Q: The target here is a GIY-YIG nuclease family protein from Spirochaetales, and the sequence may be just one domain of it. The binder is a 63-residue minibinder.
Target sequence: MDYGISVQEKGEAVHYSIRWSPLELAERWSINAKVPAVAGVYEIYWMDDHNHLRMLSVGQTHYGGLRSEIRRLTDPELITDTKTKKTLEEQEIWFRYCPSHSPEIMADVVWYFKKTYFPENPGVEHSGRYRKIYMNESAPDKLIWVP
Starting binder sequence: MTVEEAVEKLEEKYRKELEKPGPPDPRGLMYEVAEDFSEDEQEEIQFLFNELKFEVNEEHDEQ
What is this target, and what does its site look like?

A: GIY-YIG domains are best known as DNA-cutting folds. The site mixes aromatic and charged residues. A target helix offers Y112, F113, K115 and Y117, strands offer K10, H15, E43, Y134 and E137, and a loop adds K142 and W145. The starting binder meets them with a loop and three helices. Its R27 forms salt bridges with the target's E43 and E137, its E39 pairs with K142, its E58 pairs with K10, and its Y31 rests against W145.

Q: How firm is the evidence for what follows?

A: Everything is computed: a structure prediction model supplies both the poses and the scores that decide each outcome, and no assay has tested any of it.

Q: Take the first candidate, G22K, L48R and N50I together. Do these mutations improve, impair or maintain binding?

A: They likely improve it, by a large predicted margin, so all three carry forward. G22, in the loop before helix 2, has no lasting contact with the target. K22's side chain hydrogen-bonds to the backbone of T116, probably because lysine has the reach that glycine lacks. On helix 3, N50's side-chain bond to the backbone of E137 gives way to I50, which nestles against E137 and S138 while its own backbone bonds to N136. R48 finds no stable partner. The pose also shifts, so the gain can't be pinned on one mutation.

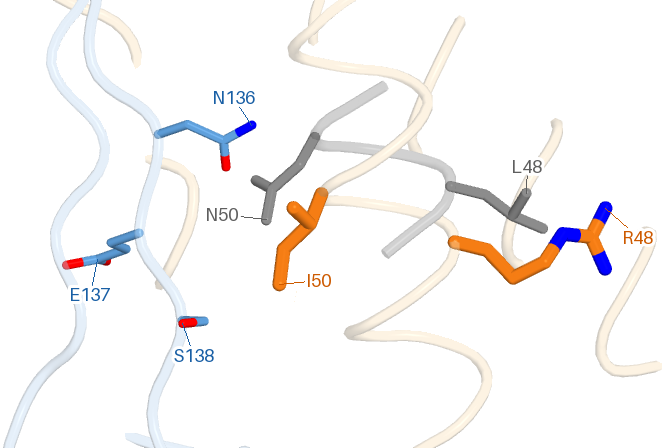
Close-up of N50I and L48R near target residues N136, E137 and S138, with the old side chains gray, the new ones orange and the target blue. Here and below, any dashes link polar atoms that lie close in one sampled model; the description keeps to bonds found in a majority of the models.

Q: Next is D25G, in the same loop. Does it reduce the binder's affinity for the target?

A: Yes, the predicted loss is large, and the best design so far stays as it was. D25 hydrogen-bonds to the target's Y117 and sits against Y117 and T116. G25 only brushes T116. Glycine has no side chain to make that bond, which likely explains much of the drop. The neighboring K22 also loses its hold on T116.

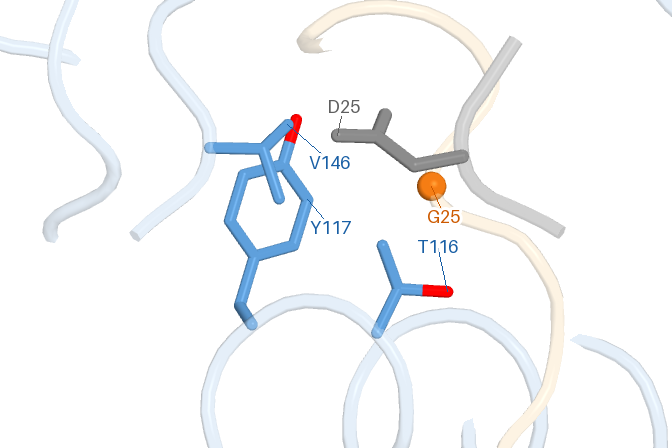
Close-up of D25G near target residues T116, Y117 and V146.

Q: Would a candidate with Q42A, N57D and D61E, all on helix 3, hurt the binder's grip?

A: No, binding should hold about steady, though with no gain to carry forward. Q42 touches the target's K142 and L143, and A42 loses both. D57 keeps N57's contact with Y134. D61 bonds to H15, while E61 gives that up for a salt bridge with K10 and still touches Y134. The new charge pair may offset what is lost, but the pose shifts too, so the separate effects stay hidden.

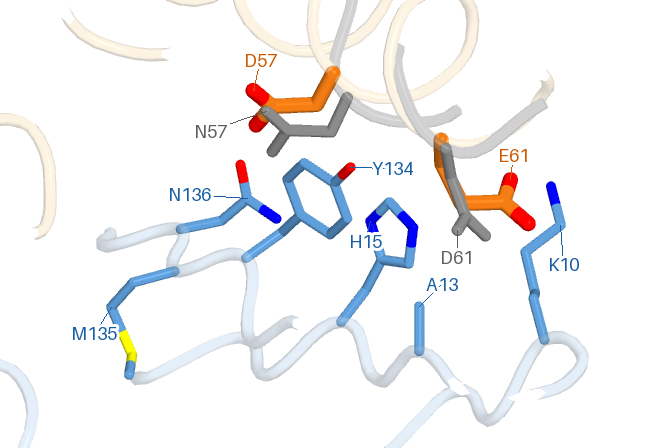
Close-up of D61E and N57D near target residues K10, A13, H15, Y134, M135 and N136.

Q: How would R27E, E43T and N57G together change the interaction?

A: They would weaken it badly, by prediction, and the best design so far is unchanged. On helix 2, the binder's R27 has salt bridges to the target's E43 and E137 and a hydrogen bond to Y45, despite R96 nearby with the same charge. The binder's own E43 lies against K142, and N57 against Y134. With all three replaced, the model can't place the binder reliably. Glutamate at 27 would put negative charge beside two target glutamates, a likely contributor, though the other mutations may share the blame.

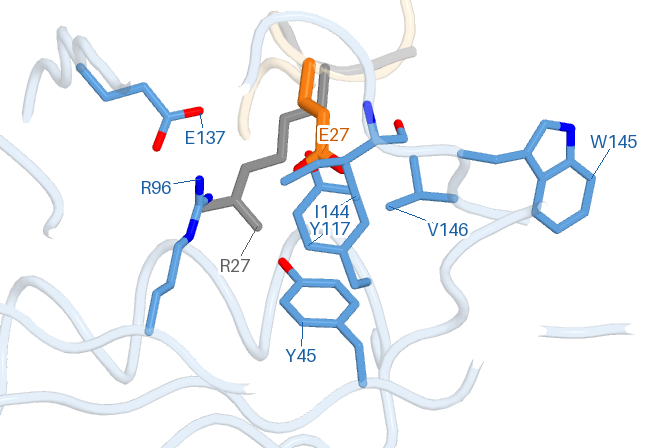
Close-up of R27E, with the variant laid onto the earlier design's pose, near target residues Y45, R96, Y117, E137, I144, W145 and V146.

Q: Do P24Y, Q42L and N57H do anything to binding at all?

A: Yes, they are predicted to weaken it greatly, so none is kept. P24, in the loop, has a backbone hydrogen bond to the target's Y112. Q42 lies against K142 and L143, and N57 against Y134. The new version gets no trustworthy pose, so its contacts can't be read. Tyrosine lacks proline's rigid ring and may disturb the loop, but nothing here separates the three mutations.

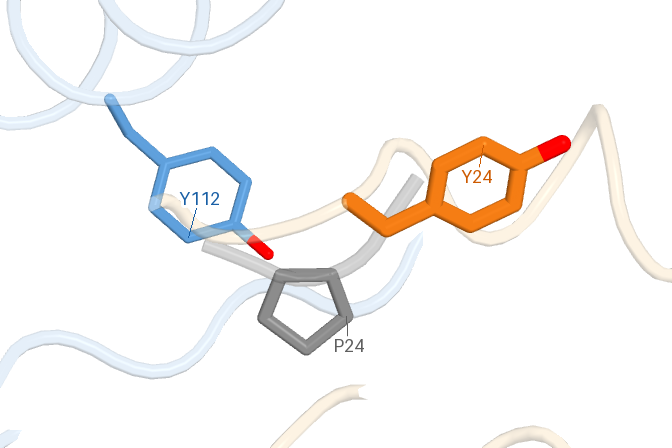
Close-up of P24Y near target residue Y112.

Q: Does Y14R, on helix 1, improve, impair or maintain binding?

A: It likely impairs it, and severely, so Y14 remains. Y14 only grazes the target's M135, yet with R14 the predicted placement falls apart. That slight contact doesn't explain so large a drop. Perhaps the aromatic ring matters more inside the binder than at the interface.

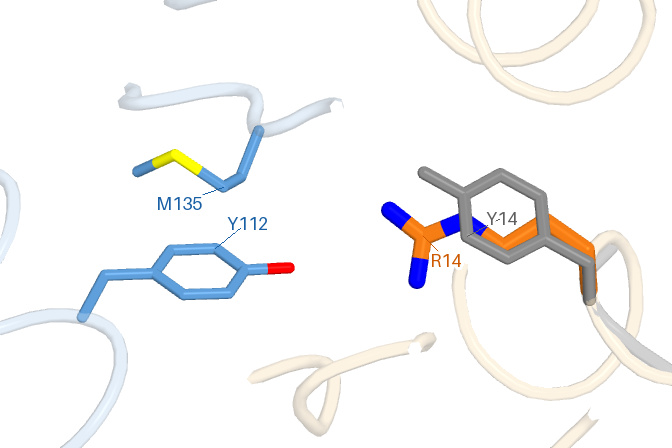
Close-up of Y14R, with the variant laid onto the earlier design's pose, near target residues Y112 and M135.

Q: What about Y31D, A34M and Q46R? Do they reduce the binder's affinity?

A: Yes, by a large predicted amount, and the best design so far stands. On helix 2, Y31 hydrogen-bonds to the target's H52 and covers L143 and W145, while A34 just reaches L143. On helix 3, Q46's side chain bonds to the backbone of A139 and lies along K142. The changed binder has no dependable pose. Aspartate is small and charged, so it probably can't replace tyrosine's ring beside L143 and W145, though the candidate doesn't isolate that mutation.

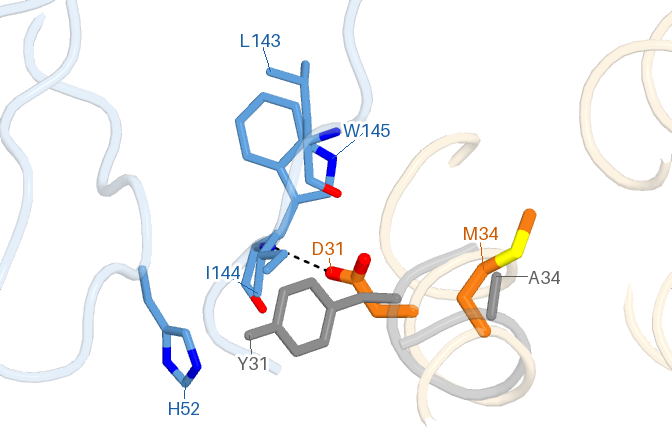
Close-up of Y31D and A34M near target residues H52, L143, I144 and W145.

Q: Would M30Q, E43Y and E62D hurt the grip?

A: Yes, binding is expected to weaken sharply, and the three are dropped. M30 lightly meets K142 and L143, whereas Q30 only skims E137. The binder's E43 leaves K142, and Y43 finds just a glancing contact with P140. Losing a negative charge beside that lysine may hurt. Position 62 has no lasting contact either way. The pose moves as well, and K22 and D25 both lose T116, so the cause remains shared.

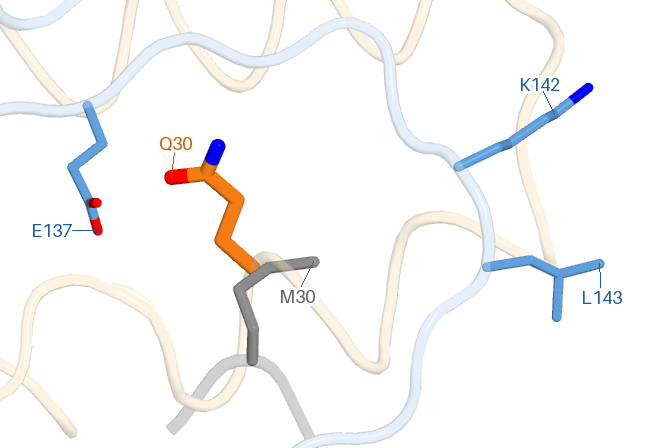
Close-up of M30Q near target residues E137, K142 and L143.

Q: How would Y14L, P24V and F54W change the interaction?

A: They would weaken it greatly, by prediction, leaving the best design so far in place. Y14 scarcely meets M135, P24 has its backbone bond to Y112, and F54, on helix 3, makes only light contact with S17 and N136. No credible pose emerges for the new trio. Those modest contacts don't explain the size of the fall or show which mutation is responsible.

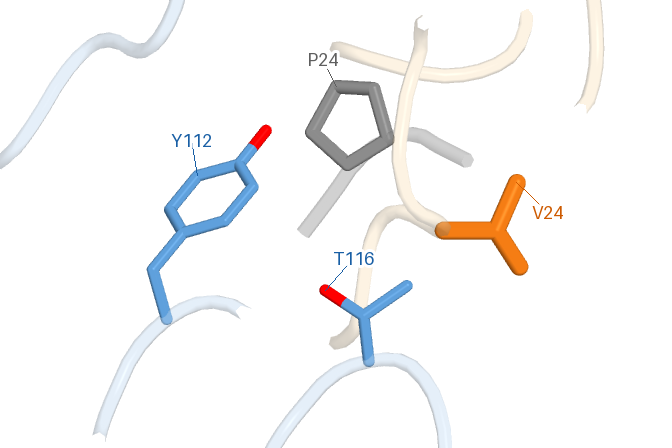
Close-up of P24V, with the variant laid onto the earlier design's pose, near target residues Y112 and T116.

Q: Does F54I on its own do anything to binding?

A: Yes, it is predicted to strengthen it, clearly though not dramatically, and I54 joins the best design so far. F54 only skirts S17 and N136, while I54 settles firmly against N136. The smaller, non-aromatic side chain probably suits this spot better. The gain comes even though P24's backbone loses its bond to Y112.

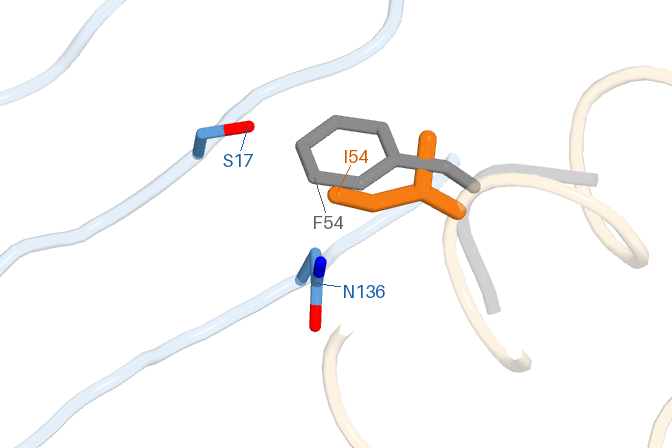
Close-up of F54I near target residues S17 and N136.

Q: Now P21G, P26S and I54F. Do they improve, impair or maintain binding?

A: They likely impair it, by a plain margin, so I54 stays. F54 returns to a faint contact with N136. P21 and P26 have no stable target contacts, and their replacements add little: G21 grazes K132 and S26 finds nothing lasting. K22 loses T116, and D25 loses its bond to Y117. Restoring the bulkier aromatic ring fits the decline, since removing it helped, but the other two mutations could contribute.

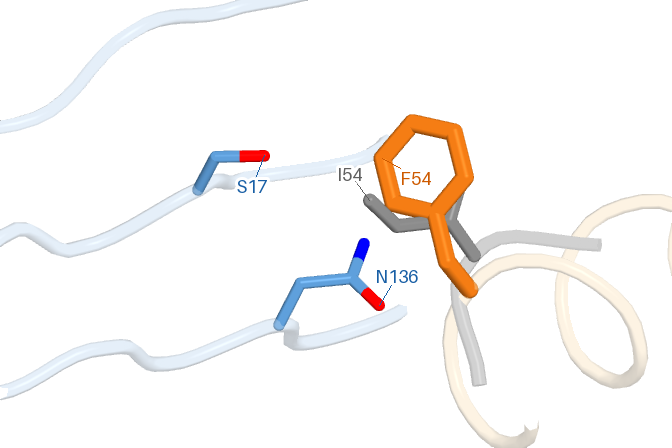
Close-up of I54F near target residues S17 and N136.

Q: Does the set P21G, D25G and P26S reduce affinity?

A: Yes, and the predicted drop is large, so nothing changes in the best design so far. G25 merely grazes T116 and Y117, where D25 has a hydrogen bond and solid contact. G21 and S26 make only slight contacts, and K22 again lets go of T116. The missing aspartate side chain is the likeliest cause, because D25G alone is also predicted to be very costly.

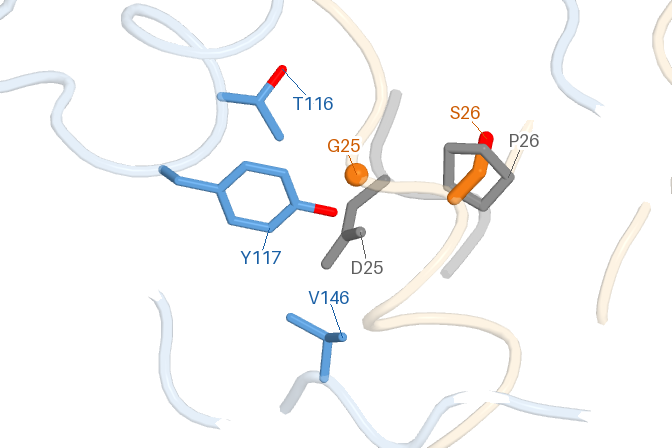
Close-up of D25G and P26S near target residues T116, Y117 and V146.

Q: Would E19K, P21G and D25G hurt the grip?

A: Yes, the model expects much weaker binding, and D25 is kept. E19, on helix 1, and P21 have no lasting target contacts to lose, but D25 again gives up its bond to Y117. This time the pose itself is unreliable. Loss of the aspartate side chain probably matters here too, while any effect of K19 or G21 stays unresolved.

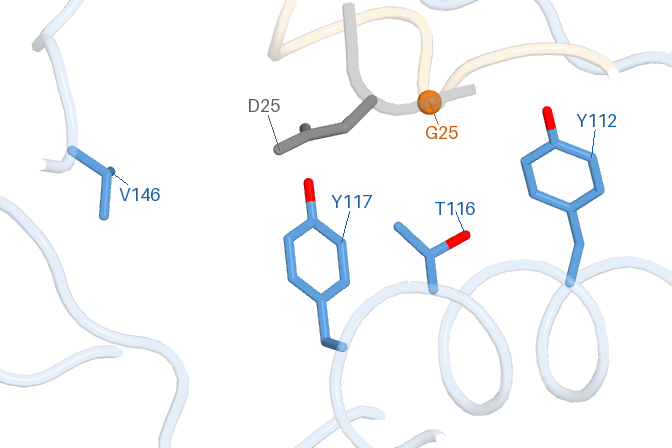
Close-up of D25G near target residues Y112, T116, Y117 and V146.

Q: How would P26S, F47D and I54M change the interaction?

A: They would strengthen it, by a clear predicted step, and all three carry forward. S26 just touches Y117, and position 47, on helix 3, has no lasting target contact before or after. M54 meets N136 more lightly than I54 does. Elsewhere, L18 now rests on Y134 and I50 on E137. The direct contacts don't really explain the gain, and the three mutations can't be ranked against one another.

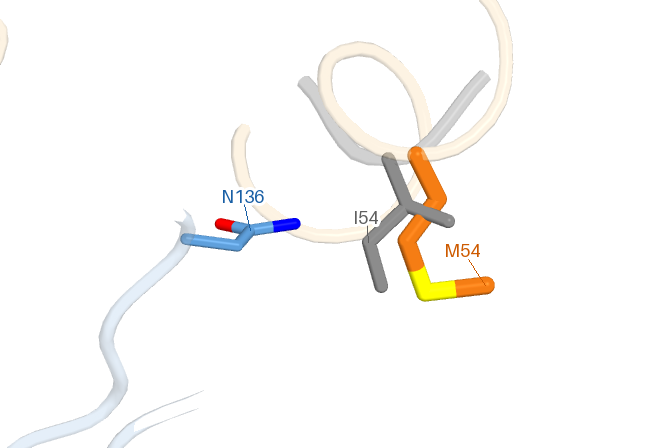
Close-up of I54M near target residue N136.

Q: Do D25N, S26T and M54Y do anything to binding?

A: Yes, they are predicted to weaken it plainly, so the best design so far holds. N25 keeps the hydrogen bond to Y117, T26 swaps a faint touch on Y117 for one on E137, and Y54 gains contact with N136. Those local contacts don't account for the drop. The losses lie elsewhere: Q42 leaves K142, Q46 loses its bond to the backbone of A139, and I50 leaves E137. The aromatic ring at 54 may again be a poor fit.

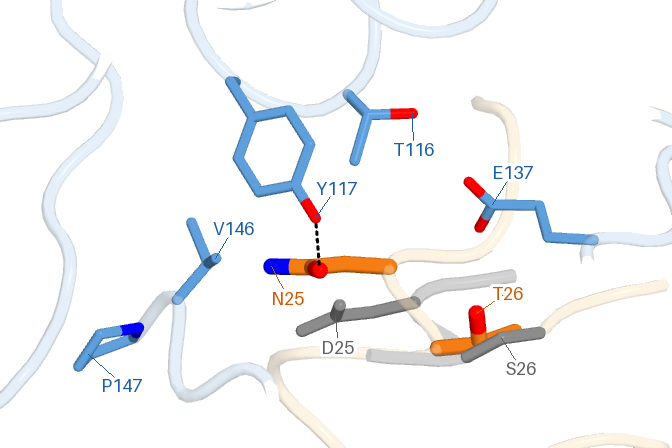
Close-up of D25N and S26T near target residues T116, Y117, E137, V146 and P147.

Q: Does Q42M alone improve, impair or maintain binding?

A: It likely impairs it, and heavily, so Q42 stays. M42 loses the contacts with K142 and L143. That can't be the whole story, because A42 also loses them in a candidate predicted to hold steady. Here, though, K22 leaves T116, Q46 loses its bond to A139's backbone, and I50's backbone loses N136. The longer, greasy methionine may be what disturbs the fit.

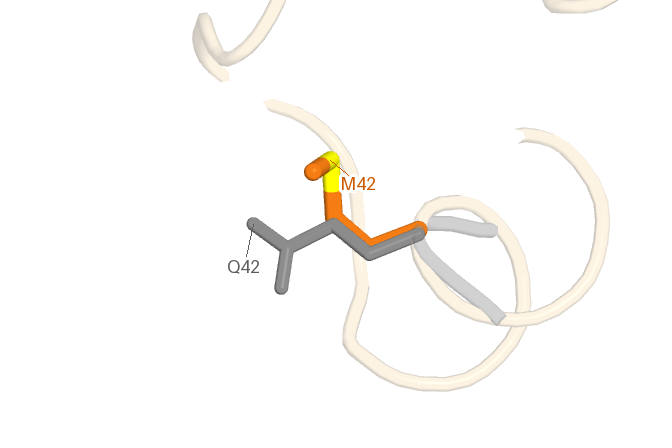
Close-up of Q42M, with the old binder laid onto the new pose and no target residue close enough to be drawn.

Q: And P24Q, Q42Y and D61E? Do they reduce affinity?

A: Yes, by a large predicted amount, and none is adopted. P24 now touches Y112 and T116 only lightly, Q42 covers K142 and L143, and D61 bonds to H15. The new version has no reliable pose. D61E also appears in the candidate that holds steady, so suspicion leans toward positions 24 and 42, where a bulky tyrosine may fit badly. That remains unproven.

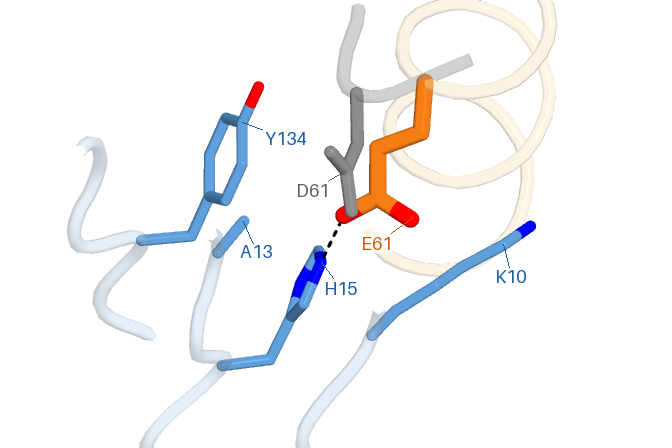
Close-up of D61E near target residues K10, A13, H15 and Y134.

Q: Would M30Y, I50Q and N57Y hurt the grip?

A: Yes, binding is predicted to weaken severely, so the best design so far is untouched. M30 lies against K142, I50 against E137 and S138, and N57 against Y134. With all three changed, the model finds no convincing pose. Glutamine gives up isoleucine's nonpolar surface at position 50, a possible factor, but the two tyrosines may do as much harm.

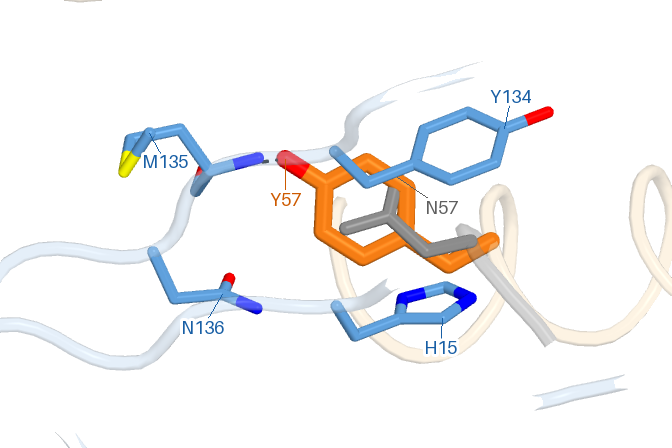
Close-up of N57Y near target residues H15, Y134, M135 and N136.

Q: How would M30W, E43D and Q46H change the interaction?

A: They would weaken it, by a plain predicted margin, and are not kept. W30 still covers K142, and D43 even forms a salt bridge with it. H46 also stays beside K142 but loses Q46's bond to the backbone of A139, which may outweigh the new charge pair. I50's backbone loses N136 as well. No single mutation can be blamed.

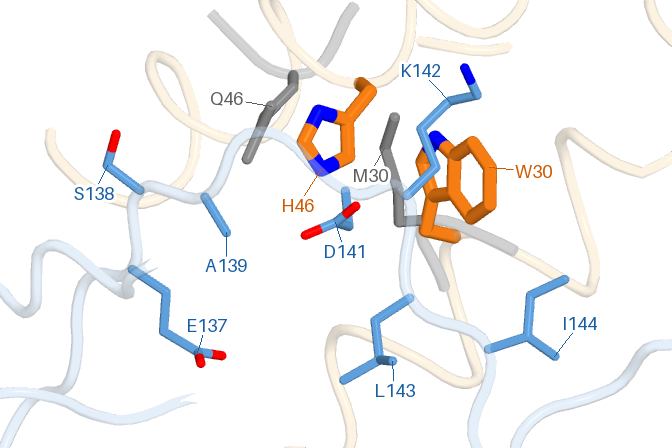
Close-up of Q46H and M30W near target residues E137, S138, A139, D141, K142, L143 and I144.

Q: So which design ends up on top?

A: The one carrying G22K, P26S, F47D, L48R, N50I and F54M relative to the start, and it is predicted to bind far better than the starting binder.
Final binder sequence: MTVEEAVEKLEEKYRKELEKPKPPDSRGLMYEVAEDFSEDEQEEIQDRFIELKMEVNEEHDEQ

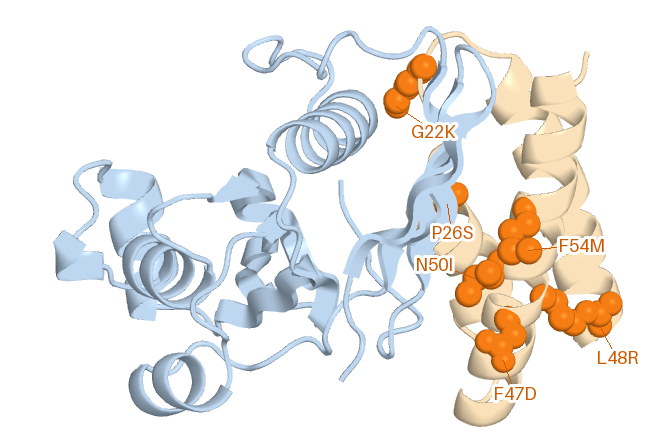
The whole final complex, with the target pale blue, the binder pale orange and the side chains that differ from the start shown as orange spheres.

Q: What does this target want from a binder, then?

A: The predictions most clearly favor aspartate at 25, bonded to Y117. Glycine there is very costly even alone, and asparagine appears only in a weaker group. Lysine at 22, reaching T116, and isoleucine at 50, against E137 and S138, arrive together in a much stronger design, so their shares are unknown.

On helix 2, a positive charge at 27 suits the target's E43 and E137, and an aromatic ring at 31 suits L143 and W145. Both were replaced only within groups. Methionine at 30 is favored over glutamine, tyrosine and tryptophan, with the same doubt.

On helix 3, keep glutamine at 42 and 46 and glutamate at 43, around K142 and A139. Alanine at 42 seems tolerable, but methionine does not. At 54, choose a non-aromatic side chain such as isoleucine or methionine. Near Y134, H15 and K10, aspartate at 57 and glutamate at 61 look acceptable together, while glycine, histidine and tyrosine at 57 appear only in failing groups.

Avoid disturbing Y14, despite its slight target contact, and be wary of replacing P24, since every group that does so is predicted to fare far worse.